# Designing a Strand-and-Helix Minibinder Against a Bacterial Methyltransferase

The target was a class I SAM-dependent methyltransferase from Gammaproteobacteria, and the binder was a minibinder of 65 residues. The site poses a mixed chemical problem. One target strand, N200 to K208, offers its backbone for pairing, while its side chains alternate between greasy (L201, F204, V206) and charged (E202, R205, D207, K208). Beside it lie a helix carrying L187, T188, T191, D192, Q195 and K196, a second helix with W37 and H41, and K222 in a loop. A binder must cover the greasy patches without leaving charges badly matched.

Structures and outcomes alike were computed here, not measured, so whether any design really binds is unknown.

Target sequence: MNPYERHYRQLMANGAAAWAGEGYPRAKKQQEKIFRWLYTHQYLPHPGTPVLEMGCGNGAMAAQSLAELGYSVWGVDWSETAIRWAEDRFQQAGLTARFIVGDVCNIHQCRDAMFELIIDGSCLHCLIDDARELFFAEVRRLLRPGGRFVIGSMCGTPRQSEDVEAYDPLRHHLLKEGRPWRTLMPLTDLTDEVQKAHFNLEAFRVDKNKWWDHATIVCSVKQ

Starting binder: SKKITIILYIYYPNGRLLVITIIIDEDGNREFFLKYYNADGSPASSPADSDIDDDRPYIKLAIYD

Predicted complex (target, then binder):
Amino acid sequence: MNPYERHYRQLMANGAAAWAGEGYPRAKKQQEKIFRWLYTHQYLPHPGTPVLEMGCGNGAMAAQSLAELGYSVWGVDWSETAIRWAEDRFQQAGLTARFIVGDVCNIHQCRDAMFELIIDGSCLHCLIDDARELFFAEVRRLLRPGGRFVIGSMCGTPRQSEDVEAYDPLRHHLLKEGRPWRTLMPLTDLTDEVQKAHFNLEAFRVDKNKWWDHATIVCSVKQ
Amino acid sequence: SKKITIILYIYYPNGRLLVITIIIDEDGNREFFLKYYNADGSPASSPADSDIDDDRPYIKLAIYD
């Protein structure tokens, strides 16, 4: 079982209320700010175009925002539990999307060059080591020529002492119970990784919070 | 509002240009915008060829506050 599925199963087992309660309002406010920024700078494609959220979870974040903006939305998550929750959420909200249970590193249900826009739904920073390269390759496969990839990821270094103590600065891993559970790297290492994954950077922004920084990176496939 | 704008002009030996605009707000939040240009000044979609190691870019800097 990969860490992604284990993480979702653990969150669900510990209560859907935890997702709804503590971090969600802050994450949603940040996401609204990011979408406003993308819109202002004309990084969003025309309404109605096909768009994908990689690691969509329960659909509450980018998938919902994109559906409300009139896009043709797909969402992929490895967790069947998260996808059922996303489907229920969209039905209750009167929204439509195509939610797929799948591996974000290899989405069999999607053809090459399907999407004008792919959003990283805070999935990249949950991937460790070689899984990150597979993820970038899958994004490249799924993007149309001229399509955009928008990354949303933690970056920088930890600010809180307990996180500093659980941080491997050589591998850029945050550890939980002695195991890597997040990749947290300085901004320059992250943008370098994106470029080495054969993307051209168009823009990025860095927003600070009390734990680390958050990067939003707009890029497209290097020709 | 108190924002600092930094503009980096990176001139590659093949005549291409990369312009990076950096905007830093009072809280330290940062925005970066990258624009690529062909030698004739027209917009380009990509940076200069990165394999030109012997031809180092010439860099100019402007700062506004």

In the starting model, the binder's third strand ran beside the target strand, with backbone hydrogen bonds from R30 to V206, F32 to F204 and L34 to E202. F33 sat against W37, H41 and A203. The binder's helix lay nearby. Each candidate below was compared with the parent, the best design so far, and replaced it only if predicted to be better.

## P57S

This mutation in the binder's helix was predicted to be advantageous, and it became the parent. Neither P57 nor S57 had a steady contact with the target, so any benefit was indirect. Elsewhere, I52 came to rest on K222 and R56 on Q195 and K196, while R30 lost its packing on V206 and F32 its packing on L187. One possible reason is that proline, unlike serine, has no backbone N–H to donate within a helix.

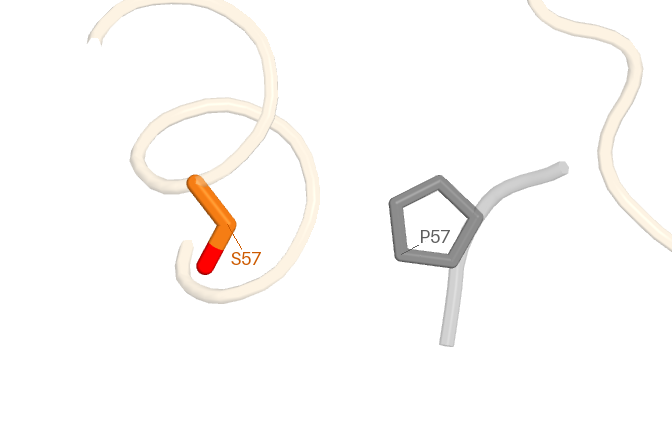
P57S in close-up, with the old side chain gray and the new one orange; no target residue is close enough to be drawn. Each close-up shows one of several predicted models, with close polar atoms joined by dashes; the text follows the consensus of the predictions, so the two can differ.

## Y36R + D65I

Together these mutations were predicted to be advantageous, and the pair was carried forward. On the third strand, Y36 had used its side chain to hydrogen-bond to the backbone of the target's L201, and R36 did the same. Residue 65, in a loop, had no steady target contact before or after. Two contacts disappeared elsewhere: a salt bridge from D49 to K222 and a hydrogen bond from Y64 to T188. The contacts therefore don't explain the gain, and the two mutations can't be separated.

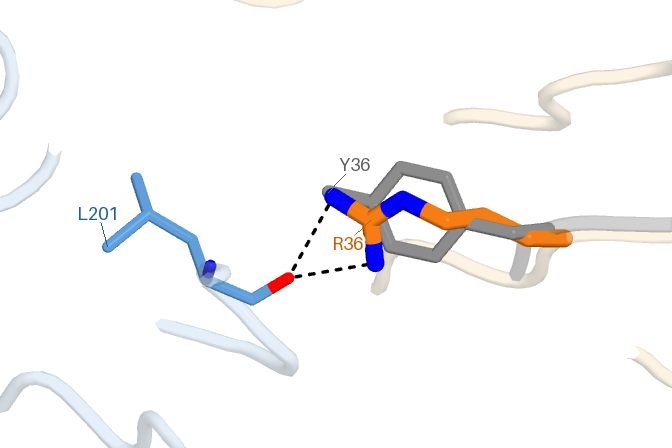
Y36R in close-up, with the target's L201.

## S50D + I52D

This double mutation in the helix was predicted to be tolerated, with no clear change, so the parent stayed. S50 had no steady contact, and neither did D50. I52 had only grazed Q195 and K222, whereas D52 settled against K222 and formed a salt bridge with it. Opposite charges suit each other there, but the new bridge brought no overall predicted gain.

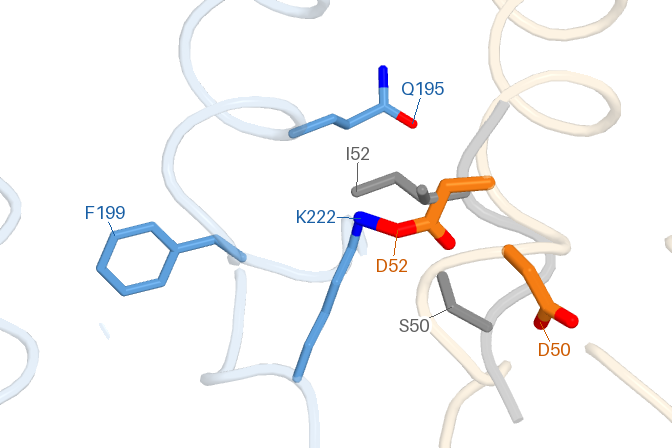
S50D and I52D in close-up, with the target's Q195, F199 and K222.

## F32M

Replacing this strand phenylalanine was predicted to be damaging, and the parent was kept. M32 preserved both the backbone hydrogen bond with F204 and the packing against that residue's side chain. Around it, though, N29 lost D207, while L34 and I59 both lost F204; L34 picked up L201 instead. Methionine is greasy but not aromatic, so the lost ring may be what mattered beside the target's own phenylalanine.

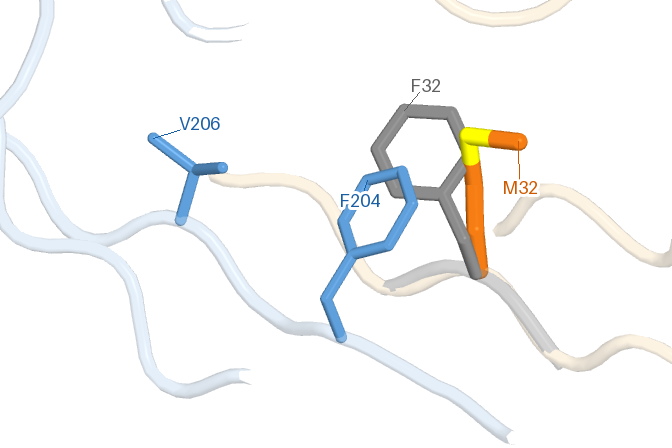
F32M in close-up, with the target's F204 and V206.

## L34D

A large loss was predicted for this mutation, which was strongly damaging and was not carried forward. In the parent, L34 sat mid-strand, paired through its backbone with E202 and covering E202 and F204 with its side chain. With D34, the model no longer placed the binder reliably, so there are no new contacts to interpret. The likely problem is a negative charge put where a greasy side chain had been, close to the target's own negative E202.

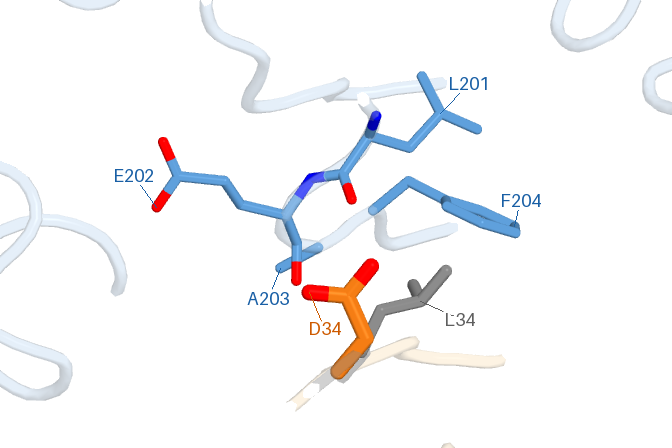
L34D in close-up, laid onto the earlier design's pose, with the target's L201, E202, A203 and F204.

## N29R + K60Q

The pair was predicted to be severely damaging, and the parent stayed. At the strand position, N29 had touched D207 and hydrogen-bonded to the backbone of K208. R29 made a salt bridge with D207 but also lay against R205, a like charge. In the helix, K60 had bridged to D192 and packed against T188; Q60 kept no steady contact. R56 also lost its bridge to D192. Losing positive charge near D192 may have contributed, but the shares of the two mutations are unknown.

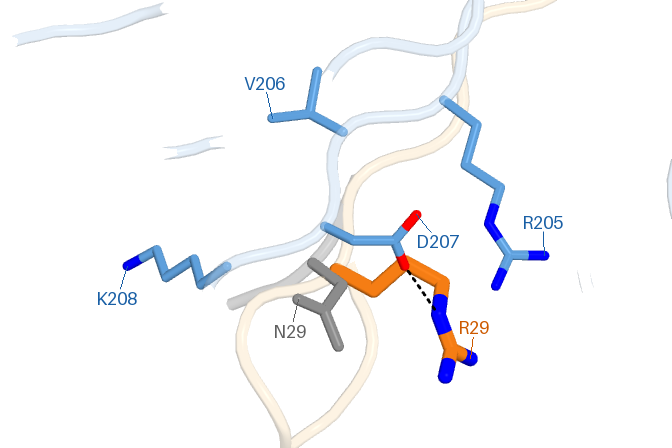
N29R in close-up, with the target's R205, V206, D207 and K208.

## I63E

This helix mutation was predicted to be tolerated, leaving the parent in place. I63 had nestled among L187, T188, T191 and F204. E63 still lay against all four, and its side chain added hydrogen bonds to T191 and to the backbone of T188. Meanwhile, K60 lost its contacts with D192, including the salt bridge. The new polar contacts may have offset the cost of placing a charge in a partly greasy pocket.

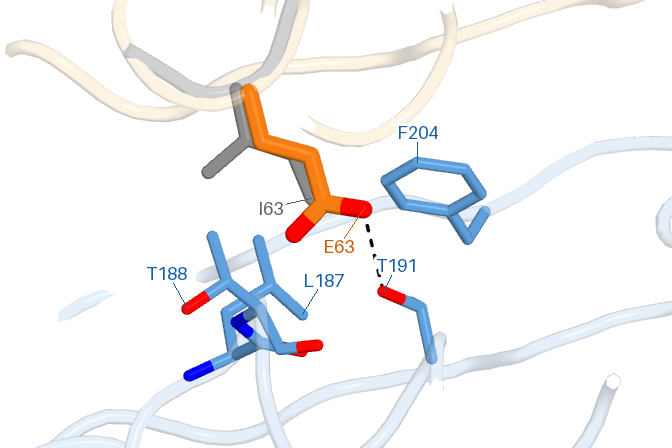
I63E in close-up, with the target's L187, T188, T191 and F204.

## L34I + D55E

These mutations were predicted to be advantageous together, and they formed the new parent. I34 kept the backbone pairing with E202 and the packing against E202 and F204, and also reached L201. In the helix, D55 had only brushed Q195, and E55 did no more. D49 regained its salt bridge with K222, while N29 lost its packing against D207. Isoleucine matches leucine in size and greasiness, which fits the retained contacts, but the gain can't be assigned to either mutation.

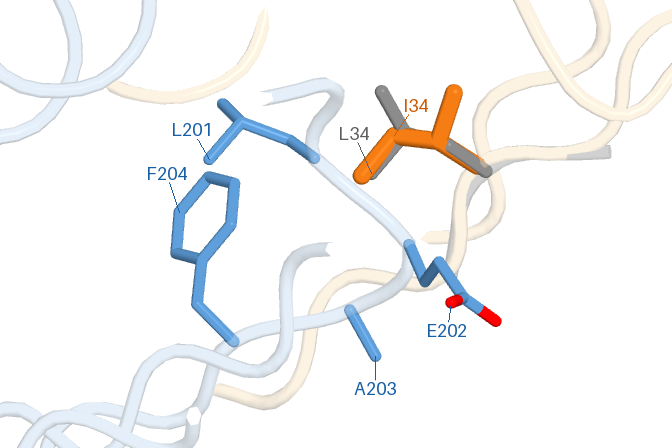
L34I in close-up, with the target's L201, E202, A203 and F204.

## I59M

Swapping this helix isoleucine was predicted to be tolerated, and the parent was unchanged. I59 had covered L201 and F204, and M59 covered the same two residues. The one other change was that E31 lost its packing against R205. Both side chains are greasy and of similar size, which probably explains why so little shifted.

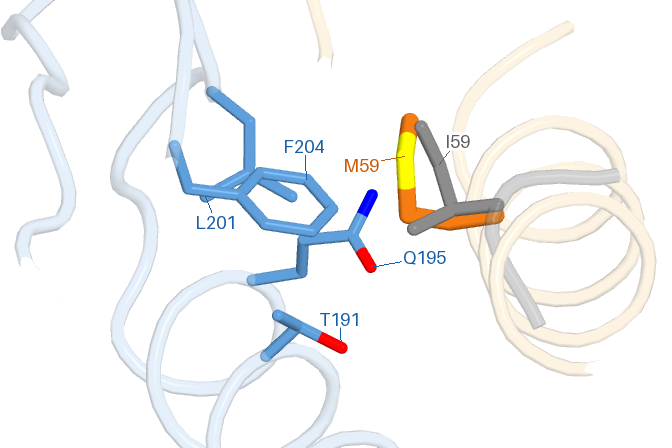
I59M in close-up, with the target's T191, Q195, L201 and F204.

## E31D + I59D

Predicted to be badly damaging, this pair was not carried forward. On the strand, E31 had packed against W37 and R205 and bridged to R205. The shorter D31 kept the bridge and the W37 contact, and added a hydrogen bond to W37. In the helix, D59 gave up L201 and F204 for a hydrogen bond to Q195. I34 also lost F204, and I63 lost T191. Charge in place of a greasy side chain at position 59 is the likelier cause, though the pair was never separated.

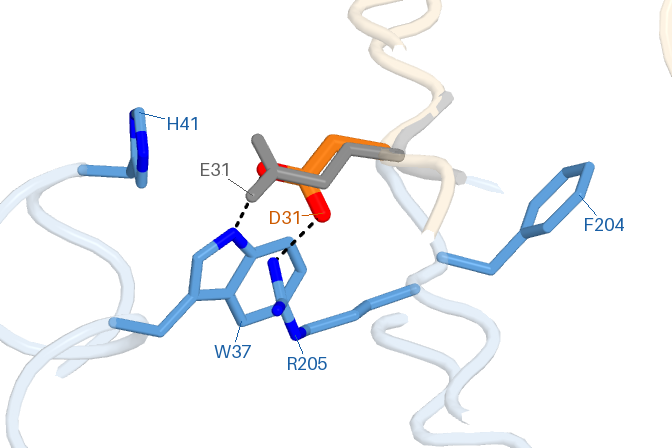
E31D in close-up, with the target's W37, H41, F204 and R205.

## E55S + R56Y

The prediction for these neighboring helix mutations was heavily damaging, so the parent remained. E55 had only grazed Q195, and S55 had no steady contact. R56 had bridged to D192 and packed against Q195 and K196, despite the like charge of K196; Y56 held none of this. Farther away, E31 lost W37 and its bridge to R205, and D49 lost its bridge to K222. Losing every contact at position 56 may have weakened the predicted interface, but the pair leaves that unproven.

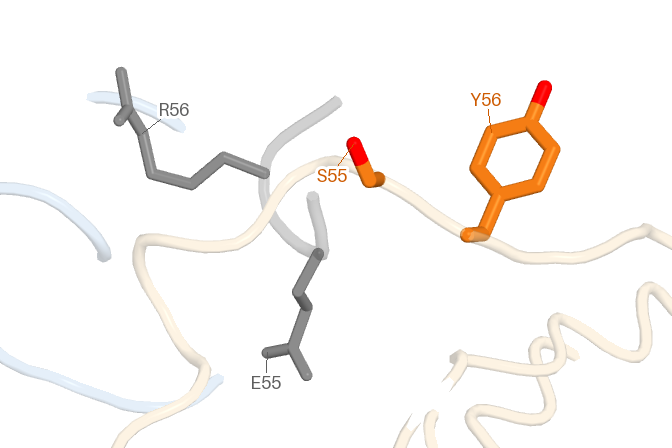
E55S and R56Y in close-up; no target residue is close enough to be drawn.

## D27N + R36Y

This pair was predicted to be strongly damaging, and the parent stayed. N27, in a loop, touched K208 as lightly as D27 had, though without the negative charge that suits a lysine. Y36 restored the starting residue and kept the side-chain hydrogen bond to the backbone of L201. P47 lost N200, R56 lost K196 and I59 lost L201. The contacts at the two mutated positions don't account for so large a drop.

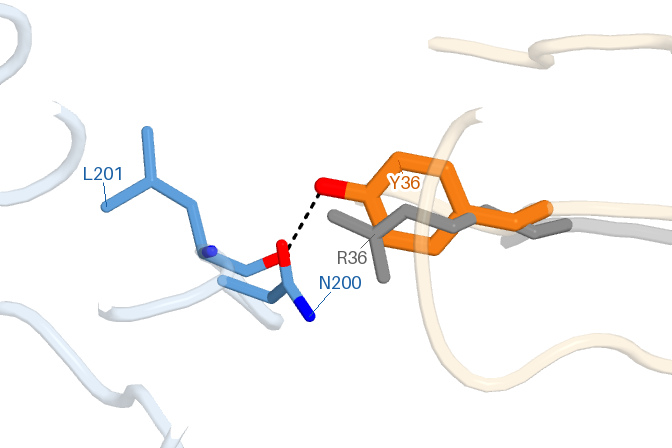
R36Y in close-up, with the target's N200 and L201.

## F32L

Leucine at this strand position was predicted to be damaging, and the parent was retained. L32 kept the backbone hydrogen bond with F204 and still packed against it. I34, however, lost F204, and R56 lost K196. As with F32M, a greasy side chain without a ring fell short, which suggests that aromaticity matters here.

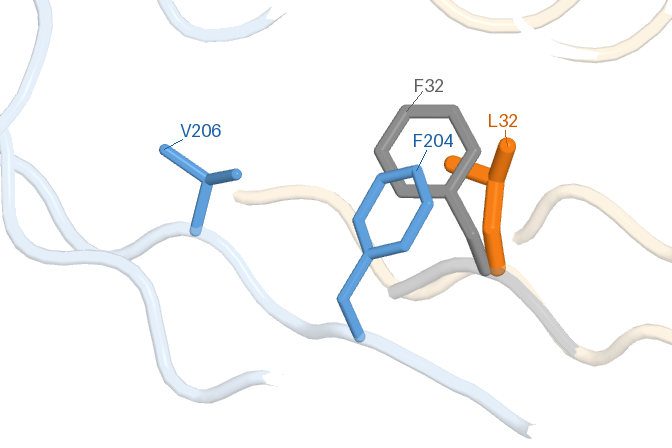
F32L in close-up, with the target's F204 and V206.

## F32W + F33L

Together these strand mutations were predicted to be tolerated, with no change of parent. W32 kept the backbone pairing with F204 and spread over L187, F204 and V206. L33 held on to H41 but lost W37 and A203, and E31 lost its bridge to R205. The larger aromatic ring at 32 may have compensated for the smaller side chain at 33, though neither was tried alone.

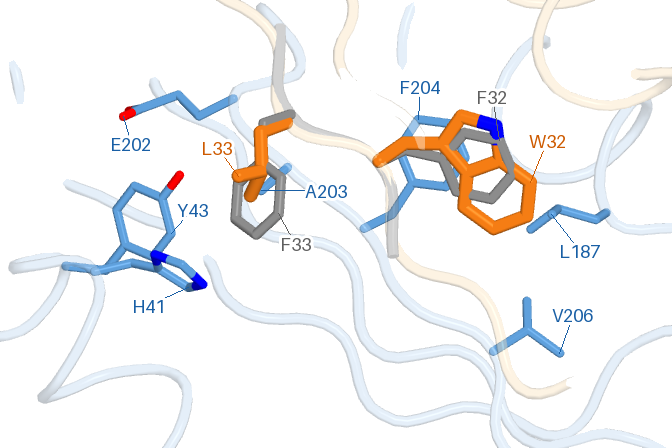
F32W and F33L in close-up, with the target's H41, Y43, L187, E202, A203, F204 and V206.

## R30K

This strand mutation was predicted to be tolerated, so the parent stayed. R30 met the target through its backbone, paired with V206, and K30 did the same. P47 lost its contact with N200. Since the positive charge was also kept, a near-neutral result is unsurprising.

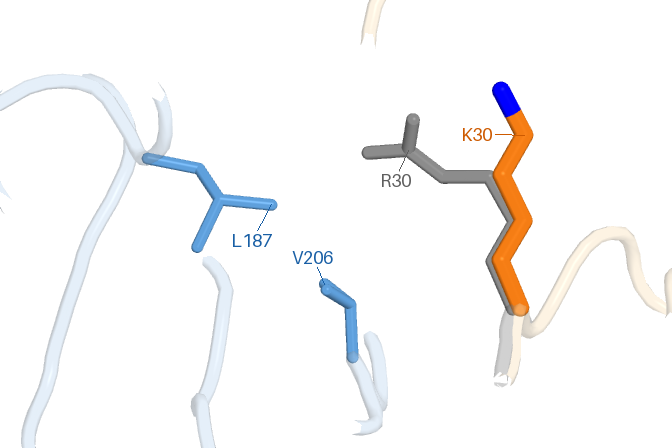
R30K in close-up, with the target's L187 and V206.

## R56I

Isoleucine at this helix position was predicted to be tolerated, and the parent was unchanged. I56 kept the packing against Q195 and K196 but gave up the salt bridge with D192. It also removed a positive charge from beside K196, which may have balanced the loss.

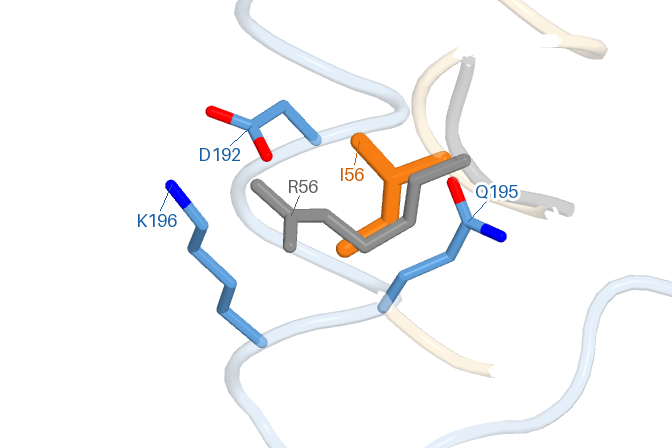
R56I in close-up, with the target's D192, Q195 and K196.

## F33Q + R56W

This pair was predicted to be damaging, and it was not carried forward. Q33 stayed against H41 and hydrogen-bonded to H41 and Y43, but lost W37 and A203. W56 packed against T191, D192 and Q195 and hydrogen-bonded to D192. Elsewhere, E31 lost its bridge to R205, and K60 lost T188 and D192. Polar glutamine may suit the aromatic W37 surface less well than phenylalanine, but the mutations came together.

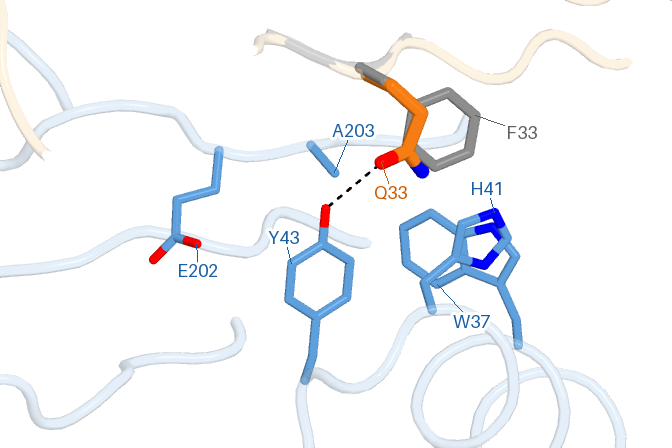
F33Q in close-up, with the target's W37, H41, Y43, E202 and A203.

## The best design

The best candidate overall was the parent set by L34I + D55E, which also carried P57S, Y36R and D65I. It was predicted to be far better than the starting design, with a confidently modelled interface.

Final binder: SKKITIILYIYYPNGRLLVITIIIDEDGNREFFIKRYNADGSPASSPADSDIDDERSYIKLAIYI

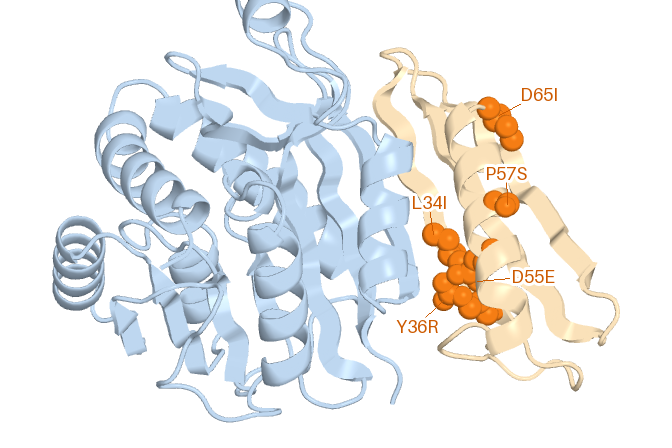
The whole final complex, with the target pale blue, the binder pale orange and the side chains that differ from the start shown as orange spheres.

## What this target wants from a binder

The predictions favor a binder strand paired with the target's N200 to K208 strand. Position 32 wants an aromatic side chain against F204: methionine and leucine were both predicted to be damaging, while tryptophan was tolerated alongside F33L. Position 34 wants a greasy one near L201, E202 and F204, and aspartate there should be avoided. At 33, phenylalanine covers W37, H41 and A203; leucine and glutamine were tried only in pairs. Position 30 accepts arginine or lysine.

On the helix, position 59 should stay greasy over L201 and F204, since methionine was tolerated and aspartate came with a large predicted loss, albeit in a pair. Position 63 is more permissive, accepting isoleucine or glutamate. Position 56 seems to need contact with Q195 more than a particular charge, though tyrosine and tryptophan were tested only in pairs.

Charge should be matched to its surroundings: negative at 31 near R205 and at 49 near K222, positive at 60 near D192. Adding arginine at 29, close to R205, looks risky, though that too was tested only in a pair. Arginine at 36 appeared in the better designs, but its contacts don't show why. Finally, P57S is a reminder that a residue without any steady target contact can still change the predicted result.